# Fitting a minibinder to a hydrogenase system regulator

The binder covered a largely hydrophobic face of β-strands, bordered by loops carrying charged residues, on the iron-only hydrogenase system regulator from Bacillota. This 72-residue minibinder met the strands mainly through its first and third helices.

Target sequence: MEERVAIIGIFITDSSAAAKVNDLLHEYSDCIIGRMGVPCREKSMNIISIIVSAEPGRISALSGRLGRIEGISSKAMQAQVKPGASS

Starting binder sequence: SFLEEFAKLNFEGLSDKGMKRLLKKQIRRFKRKAKEEGSAEAELAADFLKVMAEALFGEEDPAFIKELEAIQ

This is the structural model for those sequences.
Amino acid sequence: MEERVAIIGIFITDSSAAAKVNDLLHEYSDCIIGRMGVPCREKSMNIISIIVSAEPGRISALSGRLGRIEGISSKAMQAQVKPGASS
Amino acid sequence: SFLEEFAKLNFEGLSDKGMKRLLKKQIRRFKRKAKEEGSAEAELAADFLKVMAEALFGEEDPAFIKELEAIQ
């Protein structure tokens, strides 16, 4: 199966959920190739962005599992595929 | 790589104004690189930074979001 590169944004509005997020990311650590975060300000939101390389189904599974955590929303954005980019 | 550059972005210690300035600067940078090099990764980084900006500032500063959307 082909791998895709994506950024998954994890928008944490309930800080008590952070441990569950970290546990889930640990489970997928083999496909996470980068991580960037924005610390919470007075907005009461932390953002964790992860860069993943995995089959699309696995990316969707991780994003869906993250989104089921109370106090979390997630959004997966895959790199646009351009079949004619080579050569 | 552009995703490596994206992952190195650091927003710690910035005021809201500093974060907005960094977001705008990097969105412009990644959009330019996406056009110049045809890079899907640079385009993704720029697009995600816009999503992040909307999450952080969309309710309190919709004019800033509109400004970001105008970046080519």

All structures and changes in binding were computed, and none was confirmed by measurement. Each candidate was made by substitution in the incumbent, the best binder design so far, and compared with it.

## The loop edge and the strand face

M19K replaced a helix 2 methionine that grazed the target's Val38 and Arg41. Affinity was estimated to be close to that of the incumbent, which stayed. Lys19 hydrogen-bonded to the backbone of target Pro39, but packing lost elsewhere may have offset this.

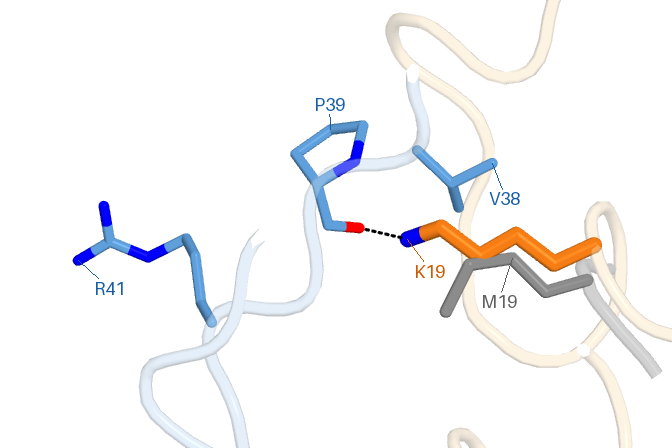
M19K beside target Val38, Pro39 and Arg41, with the old side chain gray, the new one orange and target residues blue. These views use one predicted model apiece and draw its polar contacts as dashes; the discussion ignores those that don't recur across predictions.

L44F and F57Y came together in helix 3. Leu44 had rested against target Ala6, Ile7, Met77, Gln78 and Ala79, while Phe57 brushed Lys43. This candidate was predicted to hold the target far more weakly. No reliable bound arrangement emerged, so the contacts offered no explanation, though phenylalanine may have been too bulky for the leucine's site.

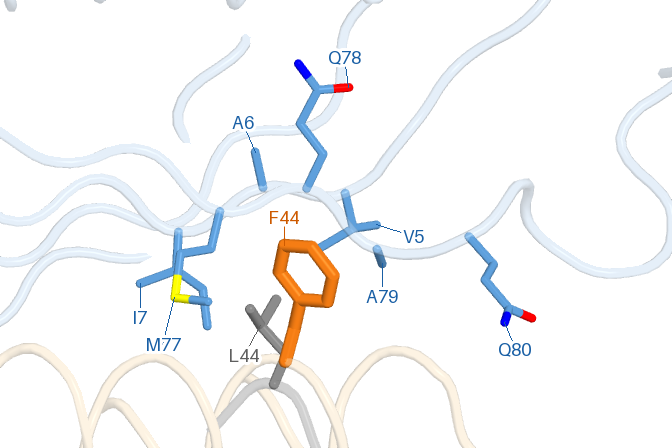
L44F among target Ala6, Ile7, Met77, Gln78 and Ala79.

F6H changed a helix 1 ring lying on target Ile7, Met36, Ser49 and Ile51, and L14Y changed a loop residue with no lasting target contact. The predicted outcome was a loss of affinity. His6 kept Ile7 and hydrogen-bonded to Ser49, while Tyr14 found no partner. One polar bond probably could not replace the lost hydrophobic packing.

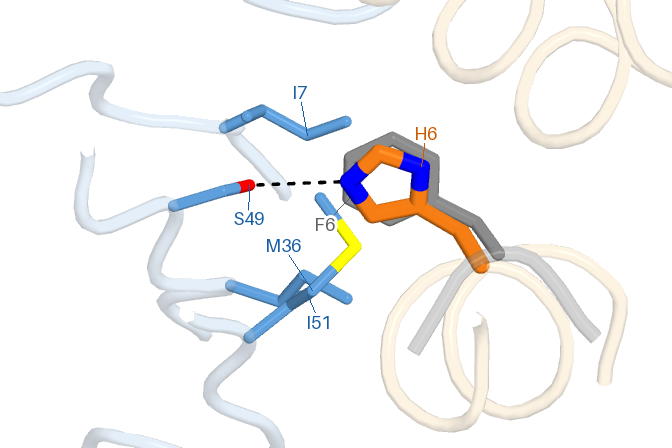
F6H with target Ile7, Met36, Ser49 and Ile51.

## The middle of helix 3

F48W enlarged a ring that covered target Ile7, Gly9, Phe11, Ser49 and Met77. The modelled interface was about as good as the incumbent's, and Phe48 stayed. Trp48 reached target Lys75 and hydrogen-bonded to Ser49, but binder Leu3, Val51 and Met52 each lost a contact, perhaps cancelling the benefit.

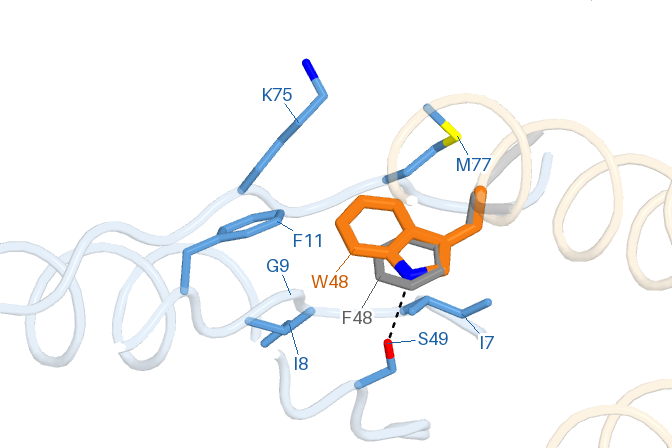
F48W with target Ile7, Phe11, Ser49, Lys75 and Met77.

M19K was next paired with M52I. Met19 had skimmed target Val38 and Arg41, and Met52 had leaned on Met36, Val38 and Ile47. Of the two designs, the candidate was the better predicted binder, and it became the incumbent. Lys19 met target Val38 and bonded to the Pro39 backbone, while Ile52 kept Val38 and Ile47. Since M19K alone had been neutral, the shorter, branched isoleucine apparently helped, by itself or together with the lysine.

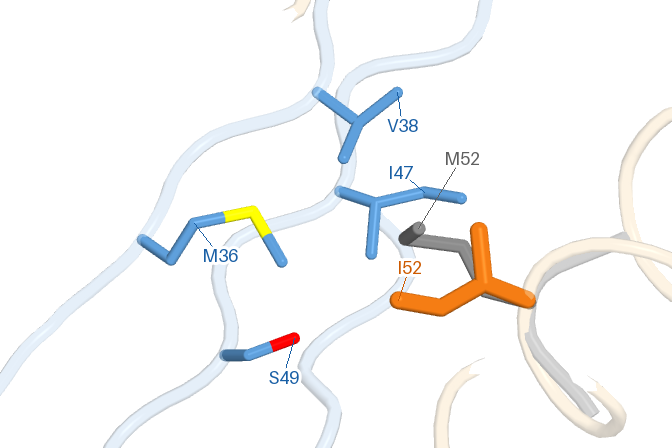
M52I beside target Met36, Val38 and Ile47.

L49F and V51E altered a leucine that scarcely reached target Met36 and a valine resting on Lys75. Estimated affinity was far lower than the incumbent's. Phe49 settled against Met36 and Glu51 formed a salt bridge with Lys75, yet binder Leu3 and Phe6 both left target Ile7. The added bulk or charge may have displaced helix 1.

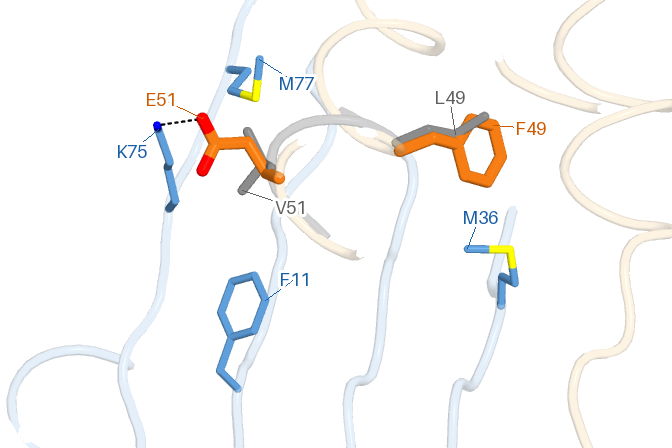
V51E and L49F with target Phe11, Met36, Lys75 and Met77.

F48W was tried again, now that Phe48 lay against only target Ile7, Gly9 and Met77. The target was expected to be held more tightly, and the substitution was carried forward. Trp48 added target Phe11, Lys75 and a hydrogen bond to Ser49. The larger ring plausibly recovered contacts that Phe48 had lost when M19K and M52I arrived. A substitution's value can depend on its neighbours.

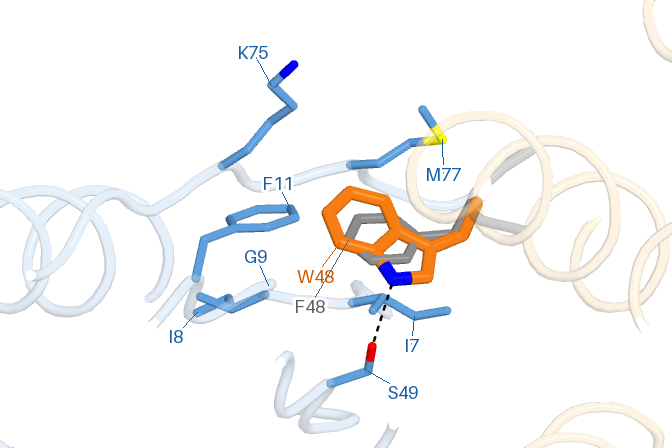
F48W amid target Ile7, Gly9, Phe11, Ser49, Lys75 and Met77.

K8N changed a helix 1 lysine without a steady target partner, while W48L replaced that tryptophan. The prediction was a large loss of affinity. Asn8 made no steady contact either, and Leu48 retained only target Ile7, Gly9 and Met77. Leucine was probably too small for the patch, and its side chain cannot donate a hydrogen bond.

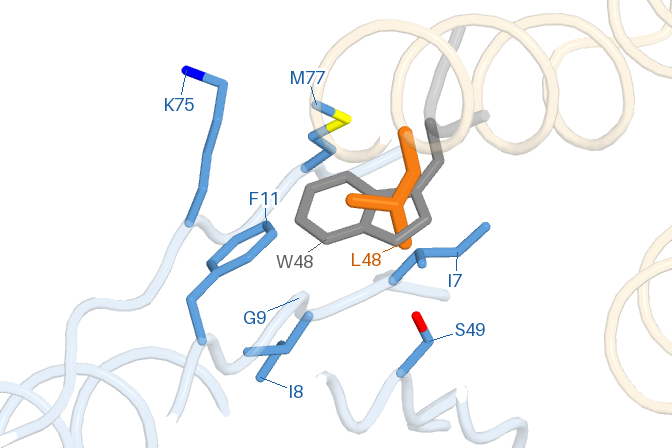
W48L with target Ile7, Gly9, Phe11, Ser49 and Met77.

D47N removed the charge from an aspartate lying against target Met77. The computed interface was roughly equal to the incumbent's, so Asp47 remained. Asn47 made the same contact, suggesting that the charge mattered little there.

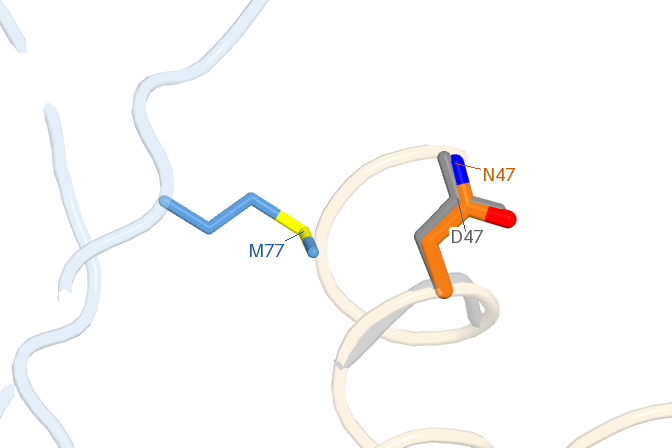
D47N beside target Met77.

## Helix 1, its adjoining loop and helix 3

F6L and F57M replaced two rings, the first seated on target Ile7, Met36, Ser49 and Ile51, the second just reaching Lys43. Between the two designs, the prediction favored the incumbent. Leu6 only grazed Ile7, Met36 and Ile51, and Met57 remained marginal. As with histidine, poorer hydrophobic coverage at position 6 was a likely cause, though neither change was tested alone.

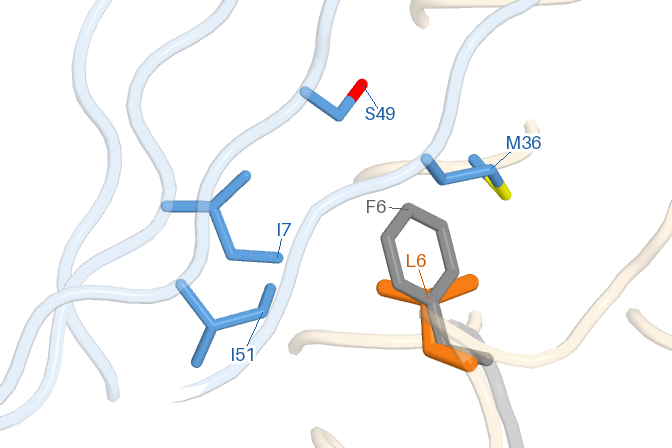
F6L with target Ile7, Met36, Ser49 and Ile51.

A7F enlarged a helix 1 alanine lightly touching target Arg35, Met36 and Ile51, while W48E replaced the ring spanning target Ile7, Phe11 and Met77. Affinity was estimated to fall far below the incumbent's. The binder could not be placed with confidence, leaving no contacts to interpret. Burying a charge at position 48 or crowding position 7 could have been responsible.

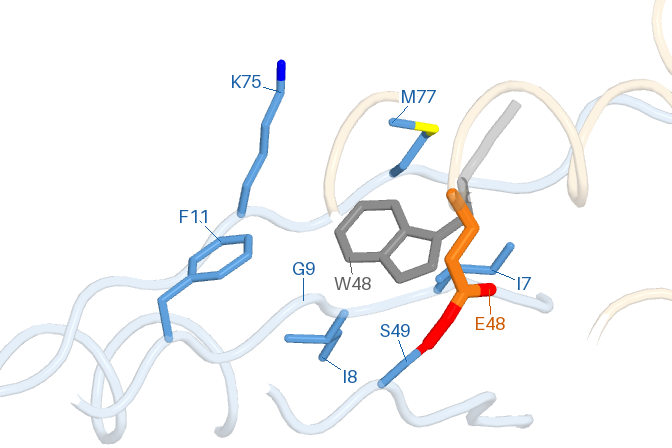
W48E among target Ile7, Phe11, Ser49 and Met77.

A7D changed the same alanine, and F57Y the ring brushing target Lys43. With both, the modelled hold on the target was weaker. Asp7 hydrogen-bonded to the backbone of target Arg35, and Tyr57 pressed against Lys43. These added contacts did not explain the loss, although stripping water from an aspartate can cost more than a hydrogen bond repays.

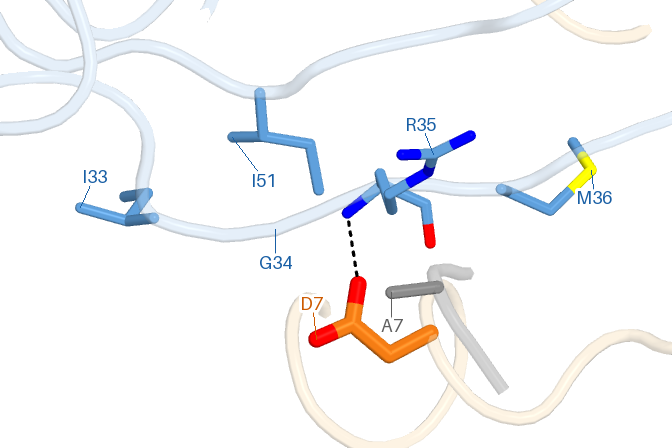
A7D near target Arg35, Met36 and Ile51.

F11V shortened the binder's own Phe11, a loop residue covering target Met36 and Val38. A loss of affinity was predicted. Val11 kept only Val38, and binder Lys19 lost its bond to target Pro39. The ring seemed both to supply packing and to steady nearby contacts.

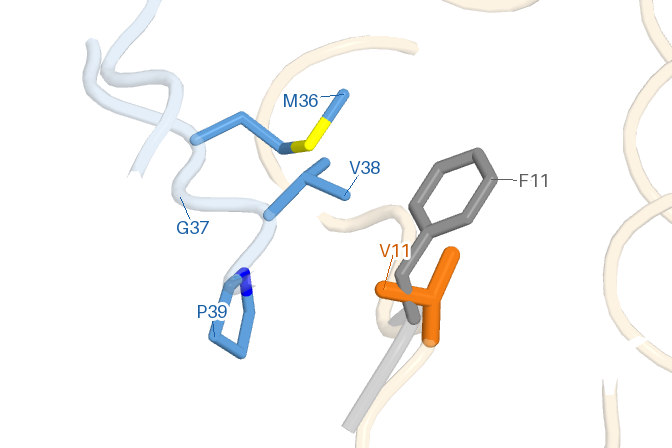
F11V beside target Met36, Val38 and Pro39.

## The charged rim and the central strands

W48Q replaced the tryptophan lying across the strands, and E60D shortened a helix 3 glutamate paired with target Lys43. The modelled interface was far worse than the incumbent's. Asp60 preserved the salt bridge, and Gln48 still hydrogen-bonded to target Ser49 but packed against Ile7 alone. That bond was apparently insufficient without a broad ring.

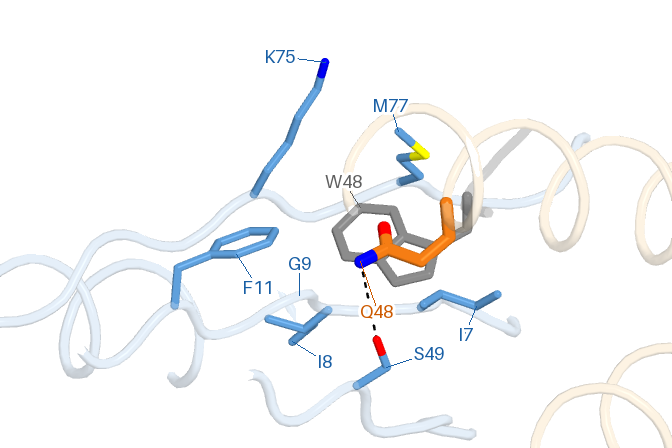
W48Q with target Ile7, Phe11, Ser49 and Met77.

E4K reversed a helix 1 charge with no stable target contact, while D16S removed a helix 2 aspartate close to target Glu42. Of the two designs, the candidate was predicted to bind better, and both substitutions were kept. Lys4 found no partner, Ser16 just touched Glu42, and binder Glu60 lost its salt bridge. Relief of repulsion between negative charges was plausible, but neither substitution could be credited separately.

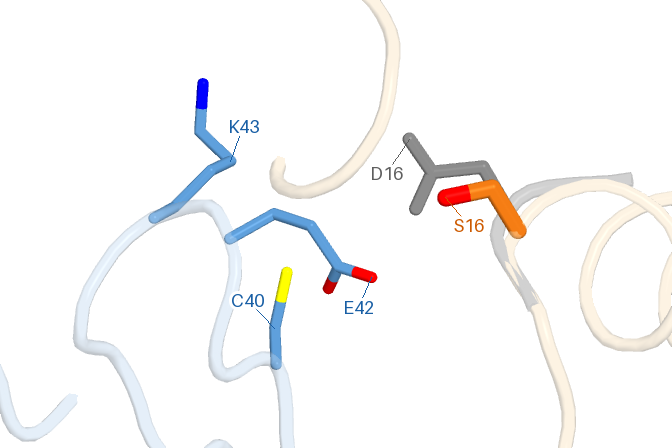
D16S near target Cys40, Glu42 and Lys43.

L44V trimmed the leucine set among target Ala6, Ile7, Met77, Gln78 and Ala79, and D47L changed the aspartate on Met77. Estimated affinity was lower than the incumbent's. Leu47 kept Met77, but Val44 no longer reached Ala6 or Gln78, suggesting that valine underfilled the site.

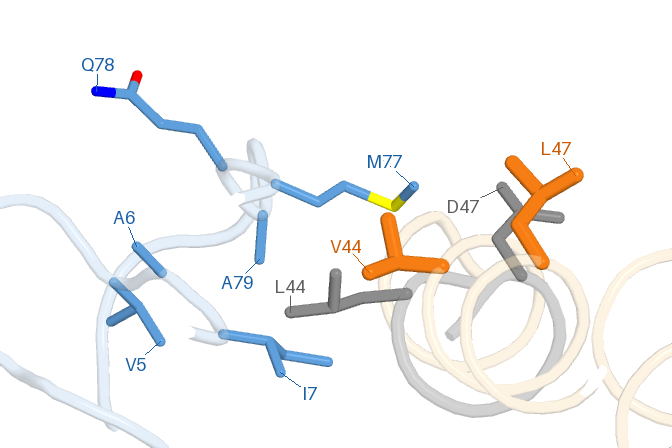
L44V and D47L with target Ala6, Ile7, Met77, Gln78 and Ala79.

W48L, on its own, replaced the ring touching target Ile7, Gly9, Phe11, Ser49, Lys75 and Met77. The target was expected to be held far more weakly. Leu48 again lost Phe11, Lys75 and the Ser49 bond, so the earlier predicted drop probably did not require K8N.

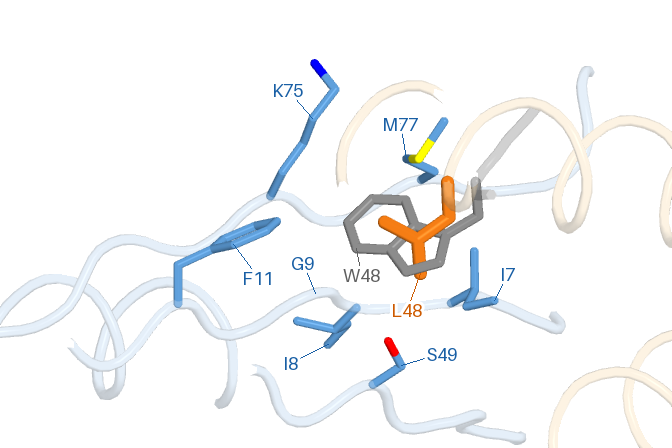
W48L amid target Ile7, Phe11, Ser49, Lys75 and Met77.

## The whole interface

The best design carried E4K, D16S, M19K, F48W and M52I. It was predicted to bind far better than the starting design, and its interface was modelled with confidence.

Final binder sequence: SFLKEFAKLNFEGLSSKGKKRLLKKQIRRFKRKAKEEGSAEAELAADWLKVIAEALFGEEDPAFIKELEAIQ

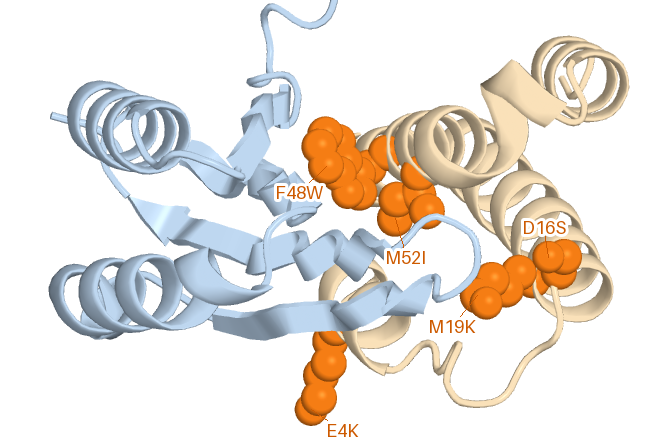
The final complex, with the target pale blue, the binder pale orange and side chains that differ from the start as orange spheres.

The predictions favored broad hydrophobic coverage of the target's strands. On the binder, this meant phenylalanine at positions 6 and 11, leucine at 44 and a large aromatic at 48, where tryptophan also bonded to target Ser49. Its advantage over phenylalanine appeared once binder Lys19 and Ile52 were present. At the rim, the predictions favored a neutral Ser16 near target Glu42, together with binder Lys4.

They argued most clearly against leucine at 48 and valine at 11. Paired substitutions also cautioned against glutamine or glutamate at 48, histidine or leucine at 6, resizing Leu44, and adding bulk or charge at 7, 49 or 51. A new hydrogen bond or salt bridge did not by itself assure better predicted binding, especially where hydrophobic packing was lost.